# A minibinder against an SMI1/KNR4 family protein

The surface covered by this binder consisted mostly of loops, with a few strand residues. It offered aromatic and methionine side chains for packing, backbone available for hydrogen bonds, and several charged groups. It belonged to an SMI1/KNR4 family protein from Streptomycetaceae.

Target sequence: MSEPREDTGRPVRLLGFWGTPENRTLPDPAGLVDAAWEESERHWVSDYLDHGQVAGFSMGVSRCRLCACVNGSRDLTDGYYLWPEGLGHYVLDHGVRLPAEFVEHIGHRLQALEDLARDSSWWPRNAART

Starting minibinder, 70 residues: SPDYLERIRRLRRRLAERAPEMSRREVARVQRAIDRMAEQLGGDFPYASDYEFIPELAEMHFRALEELLR

Predicted complex (target, then binder):
Amino acid sequence: MSEPREDTGRPVRLLGFWGTPENRTLPDPAGLVDAAWEESERHWVSDYLDHGQVAGFSMGVSRCRLCACVNGSRDLTDGYYLWPEGLGHYVLDHGVRLPAEFVEHIGHRLQALEDLARDSSWWPRNAART
Amino acid sequence: SPDYLERIRRLRRRLAERAPEMSRREVARVQRAIDRMAEQLGGDFPYASDYEFIPELAEMHFRALEELLR
């Protein structure tokens, strides 16, 4: 029986990195602002982004391209996508639209987390094991 | 930045010297940290433009690794 491979070396998808004169293949966040993006969706998308696992650090800080606030210094991930720590700020405070595939991915993962069965017995059995 | 590149070289040399005394997991973790710093400093880091370099943060990361590999 083939088992699902844990972290088989499949590359994570990067998103939320912005263009510069040196790299014009990356998007400009100002061009992605969607004033119609509904606020409640922006909140739970931003919350998801802000709680990613740290995938890397930098020796610097990111400043928002739209308001110049410092918004992060780390790369975050959920194991499928990887984004700069400040991406949640762009979503929540500026309405920078993210791809529908990614938003749908977040919705599916949040639903799966809400549906997790809970086993309350492991913790008391194992809390004293060191 | 010539000073940072020399510190990277020194860290790599020290890691190689200390690796036999370290677990494989710790060696891999330290190697990844050094490589990420070198990538960011060398300009090959594809998203370096998203981060404004802060010398104090760089010094913090260098000091931590230098102390670990003393």

All structures and outcomes described here were computed predictions, untested by experiment.

In the starting model, the binder's second and third helices gathered around target F57 and M59, while the loop between them ran along the target backbone from M59 to V61. Each variant was compared with the parent sequence, meaning the best design up to that point.

## The helices around target F57

The first variant, A33Q in the binder's second helix, was predicted to be tolerated. Alanine had rested against target F57, whereas glutamine found no steady partner, suggesting that this small contact was dispensable. Without a gain, the parent sequence stayed as it was.

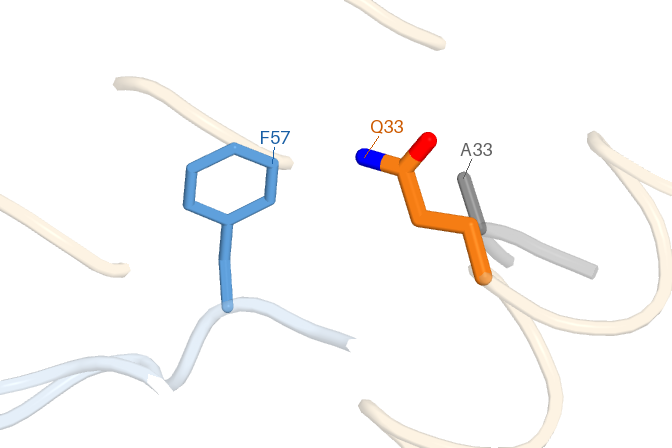
A33Q beside target F57, with the old side chain in gray, the new one in orange and the target in blue. These views use one predicted model apiece and draw its polar contacts as dashes; the text follows the consensus of the predictions, so the two can differ.

H61F, in the third helix, came out neutral in the prediction. Phenylalanine kept histidine's contact with target F57 and also reached M59, but binder M37 lost touch with F57. The two changes may have offset each other, and histidine stayed.

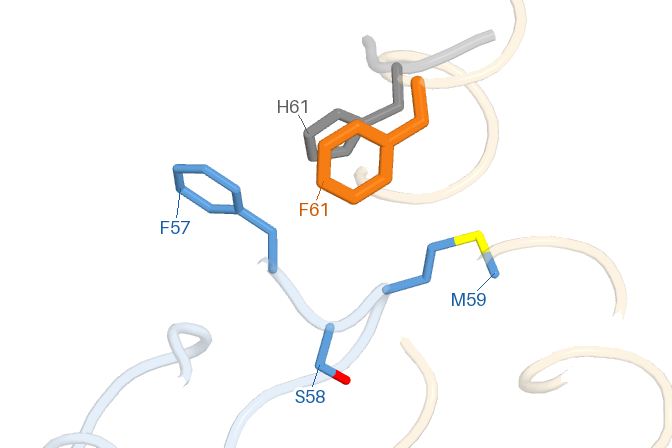
H61F with target F57, S58 and M59.

## The connecting loop and the start of the third helix

Reversing a charge in the binder's loop, E52K, was predicted to be damaging. Glutamate had formed a salt bridge with target R63, and its backbone had paired with that of target V61. The lysine variant could not be placed reliably, so repulsion from R63 was only a plausible explanation.

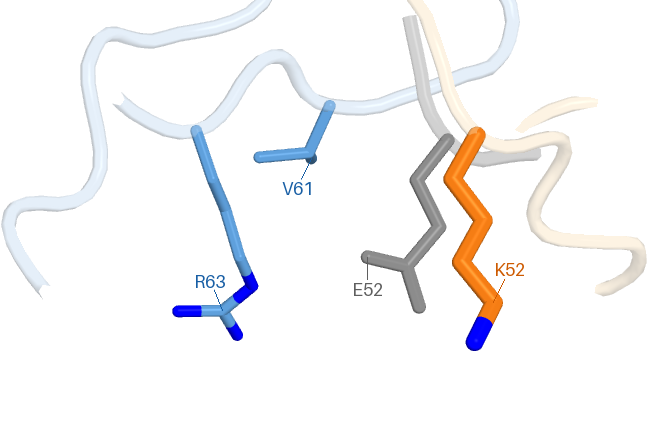
E52K with target V61 and R63.

Next door, Y51I was also predicted to be damaging. The tyrosine had lain against target S58, G60, V61, S62 and S73 and formed a hydrogen bond with D75. No dependable structure emerged with isoleucine, which lacked both the broad ring and the hydroxyl that probably suited this site.

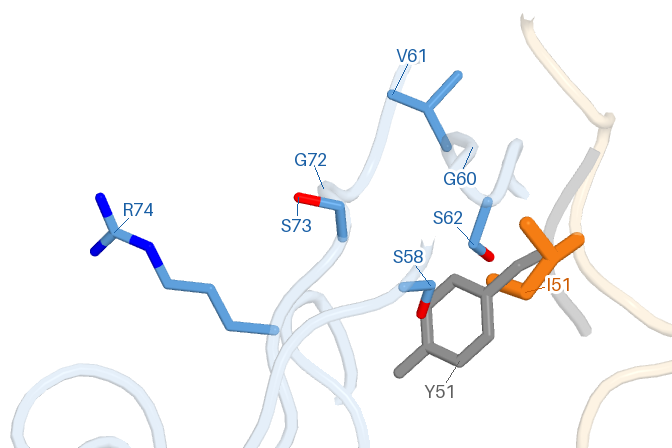
Y51I among target S58, G60, V61, S62, G72, S73 and R74.

For L57N, in the third helix, the predicted effect was damaging. Leucine had covered target M59 and G60, and with asparagine the binder's placement became uncertain. A polar amide was presumably a poor replacement for a hydrocarbon side chain against methionine.

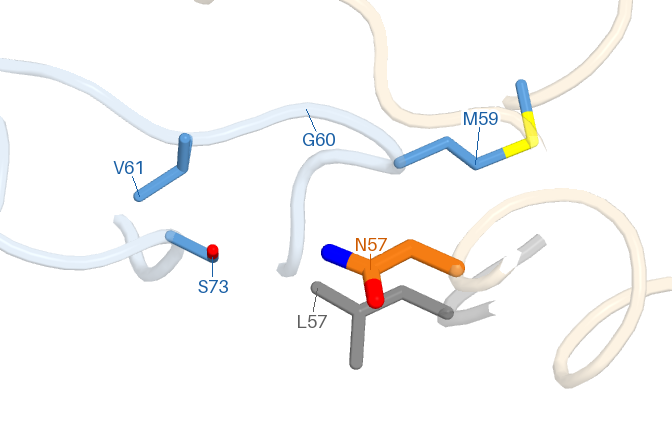
L57N near target M59, G60, V61 and S73.

Back in the loop, I54D was predicted to be advantageous and entered the parent sequence. Aspartate preserved the backbone hydrogen bond with target M59 and the contact with V61, giving up only G60. Elsewhere, binder D50 gained a hydrogen bond to the backbone of target W18. Position 54 apparently did not need a hydrophobic side chain, although its own contacts did not explain the improvement.

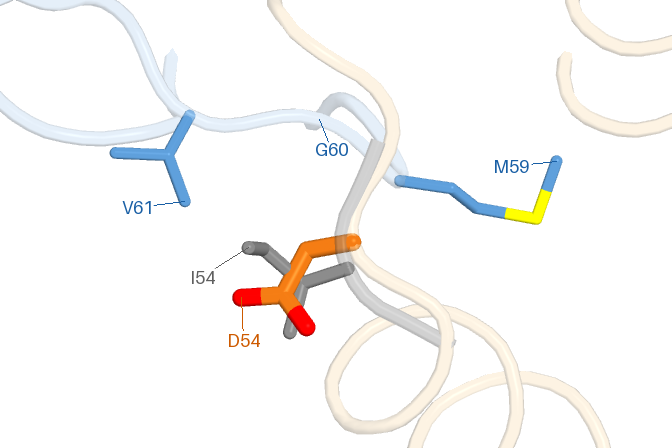
I54D alongside target M59, G60 and V61.

## Around target M59, and the binder's C-terminal end

M37L, in the second helix, was predicted to be damaging. Leucine touched target F57 and M59 just as methionine had, and binder Q40 even gained a contact with M59. The contacts offered no clear cause, though the flexible, unbranched methionine may have fitted the space better.

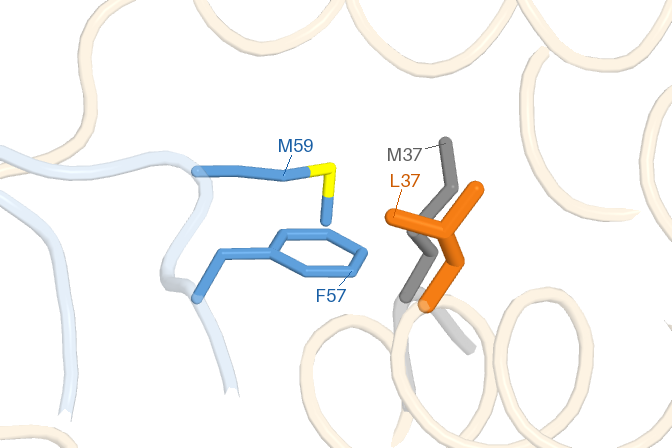
M37L facing target F57 and M59.

Near the binder's C terminus, L68E made no appreciable difference to the prediction. Neither residue engaged the target in any lasting way, and leucine was retained.

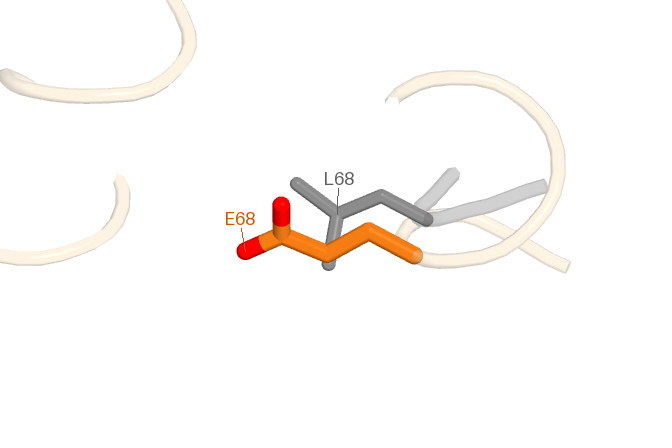
L68E, with no target residue near enough to be shown.

The loop substitution F53I was predicted to be severely damaging. Phenylalanine had pressed against target M59, and the isoleucine variant gave no trustworthy arrangement of the complex. Aromatic rings often pair well with methionine, and this one may also have supported the loop's shape. Hydrophobicity alone seemed insufficient.

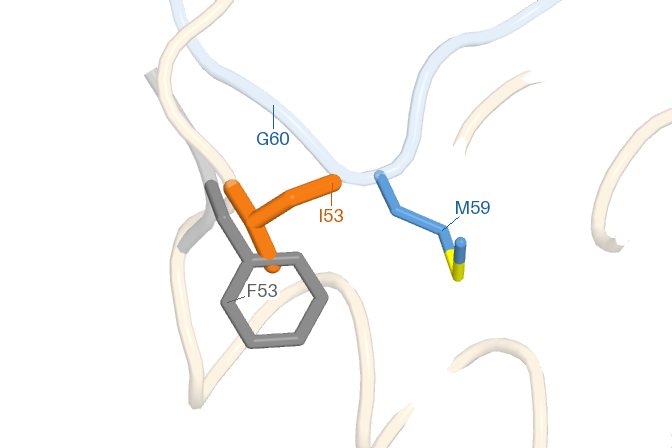
F53I next to target M59 and G60.

## The patch at target F17 and W18

D50H was predicted to be strongly advantageous and joined I54D in the parent sequence. Aspartate had touched target F17, hydrogen-bonded to the W18 backbone and formed a salt bridge with R65. Histidine kept the first two interactions, added packing against target W18, S62 and P84, and made a hydrogen bond to S62. The salt bridge was gone, but the residue's backbone now bonded to R65.

The neighbours adjusted too. Binder S49 met target N23, and binder Y51 reached target F17 while losing a hydrogen bond to the R74 backbone. A ring able both to pack and to form hydrogen bonds probably served this partly aromatic, partly polar patch better than a small carboxylate.

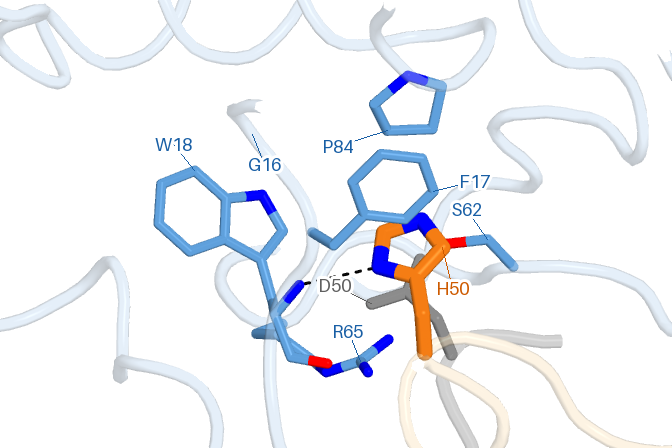
D50H among target G16, F17, W18, S62, R65 and P84.

## The second helix along target F57 to M59

Returning to binder position 37, M37F was damaging by prediction. Phenylalanine held on to target M59 but lost F57. Since leucine had kept both partners and still fared worse than methionine, side-chain shape seemed the likeliest common cause.

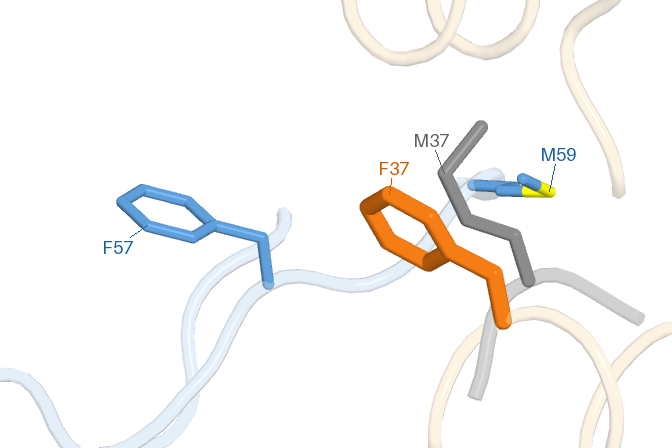
M37F with target F57 and M59.

One helical turn along, Q40E was predicted to be advantageous and was carried forward. In the parent sequence, glutamine had leaned on target S58 and hydrogen-bonded to the backbones of F57 and M59. Glutamate exchanged the F57 bond for one to S58 and kept the rest. Binder R36 also came against S58, and the backbone of binder H50 gained a bond to target S62. The carboxylate may have been a better acceptor for the S58 hydroxyl.

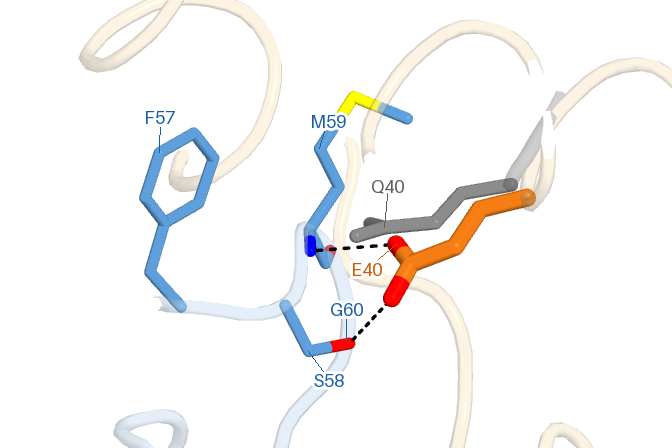
Q40E beside target F57, S58, M59 and G60.

A33I was predicted to be tolerated, without benefit. Isoleucine sat against target F57 as alanine had, so the extra bulk brought no new partner.

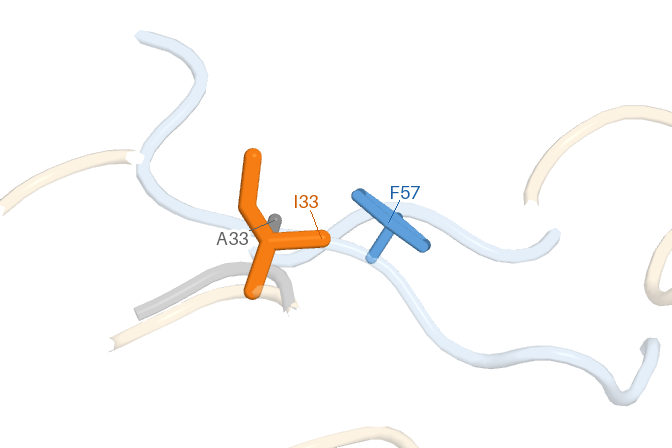
A33I next to target F57.

Tried again on the updated parent sequence, A33Q remained neutral in the prediction. This time glutamine both touched target F57 and hydrogen-bonded to its backbone. Even that bond brought no advantage, suggesting a permissive position, and alanine stayed.

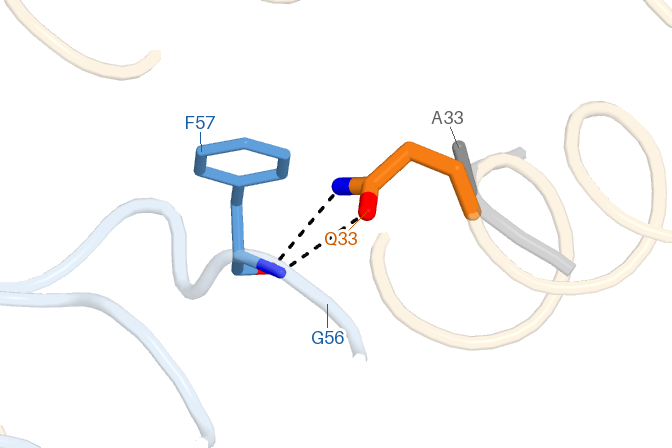
A33Q with target G56 and F57.

## The binder's N terminus and third helix

P2A left the prediction essentially unchanged. At this end of the first helix, neither proline nor alanine held a contact with the target.

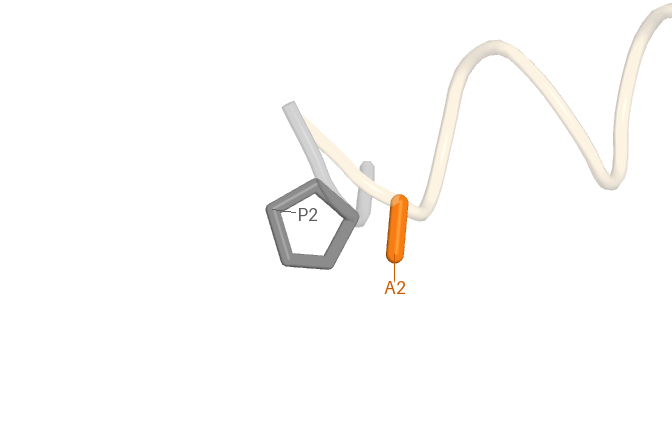
P2A, with no target residue within drawing range.

A second look at H61F again predicted a tolerated substitution. Phenylalanine added target M59 to the existing F57 contact, while binder L57 lost its contact with target G60. As before, a local gain came with a loss nearby, and histidine was kept.

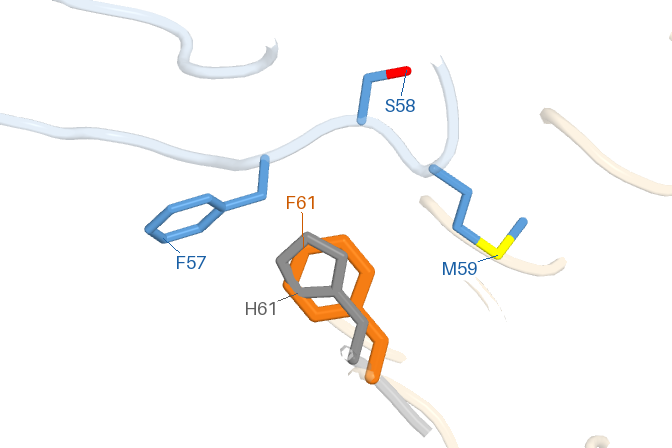
H61F shown against target F57, S58 and M59.

Its neighbour M60Q was likewise predicted to be neutral and was not adopted. Neither methionine nor glutamine consistently reached the target, which probably explained the indifference to polarity.

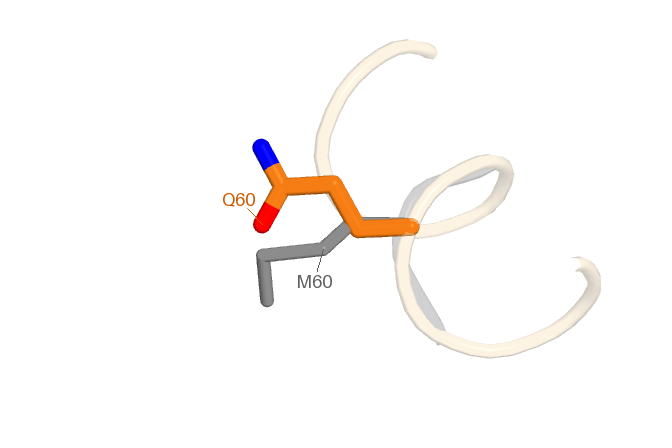
M60Q, with no target residue close enough to appear.

## Along the connecting loop

S49A was predicted to be tolerated, leaving the parent sequence in place. Alanine reproduced both the packing against target N23 and the hydrogen bond from the binder's backbone to target R65. The serine hydroxyl therefore appeared unnecessary.

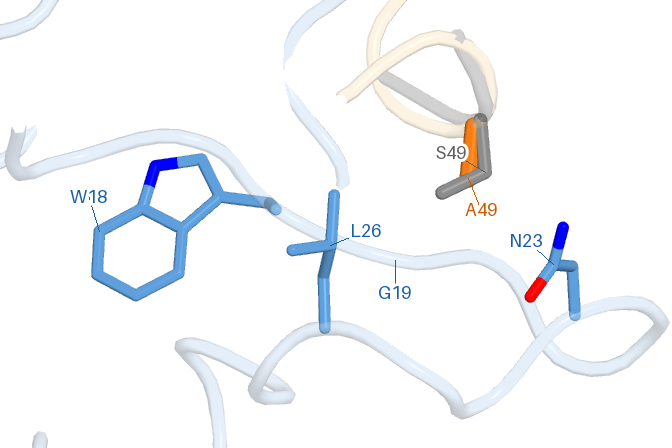
S49A near target W18, G19, N23 and L26.

For E52A, too, the predicted effect was neutral. In this parent sequence, glutamate no longer formed the salt bridge with target R63, and alanine maintained the backbone pairing with V61. Set beside E52K, this suggested that introducing lysine had mattered more than removing the acid, although the two variants had different parents.

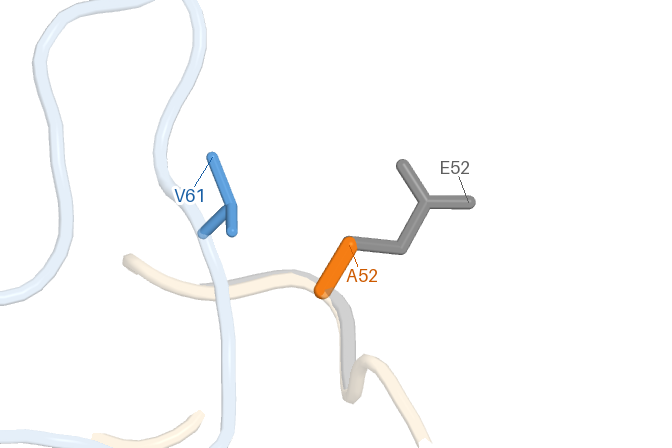
E52A beside target V61.

## The interface as a whole

The best design carried Q40E + D50H + I54D. Together, these substitutions were predicted to be strongly advantageous over the start, and the interface was modelled with confidence.

Final sequence: SPDYLERIRRLRRRLAERAPEMSRREVARVQRAIDRMAEELGGDFPYASHYEFDPELAEMHFRALEELLR

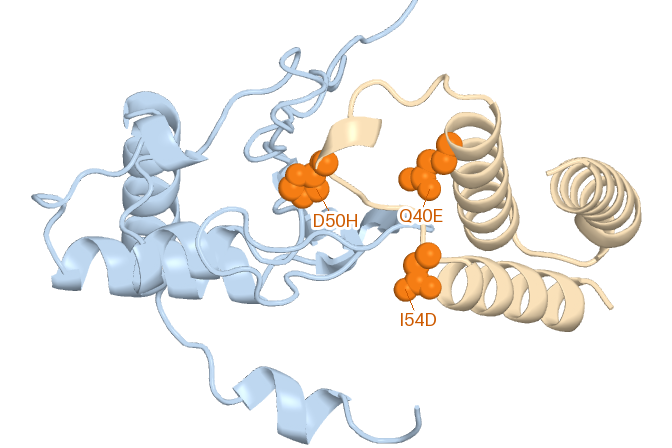
The final complex, with the target in pale blue, the binder in pale orange and the side chains of Q40E + D50H + I54D as orange spheres.

So what did this target want from a binder? The predictions favored a loop bearing three rings: histidine at 50 against target F17, W18, S62 and P84, tyrosine at 51 reaching target D75, and phenylalanine at 53 on target M59. Binder positions 52 and 54 paired with the target through their backbones, with aspartate preferred over isoleucine at 54. On the helices, the predictions favored methionine at 37 and leucine at 57 around target M59, and glutamate at 40 as a hydrogen-bond acceptor for target S58.

They disfavored isoleucine in place of the rings at 51 and 53, lysine at 52, asparagine at 57, and either leucine or phenylalanine at 37. Alanine sufficed at 49 and 52, and positions 2, 33, 60, 61 and 68 accepted the substitutions tried, but extra contacts from 33 or 61 brought no predicted gain.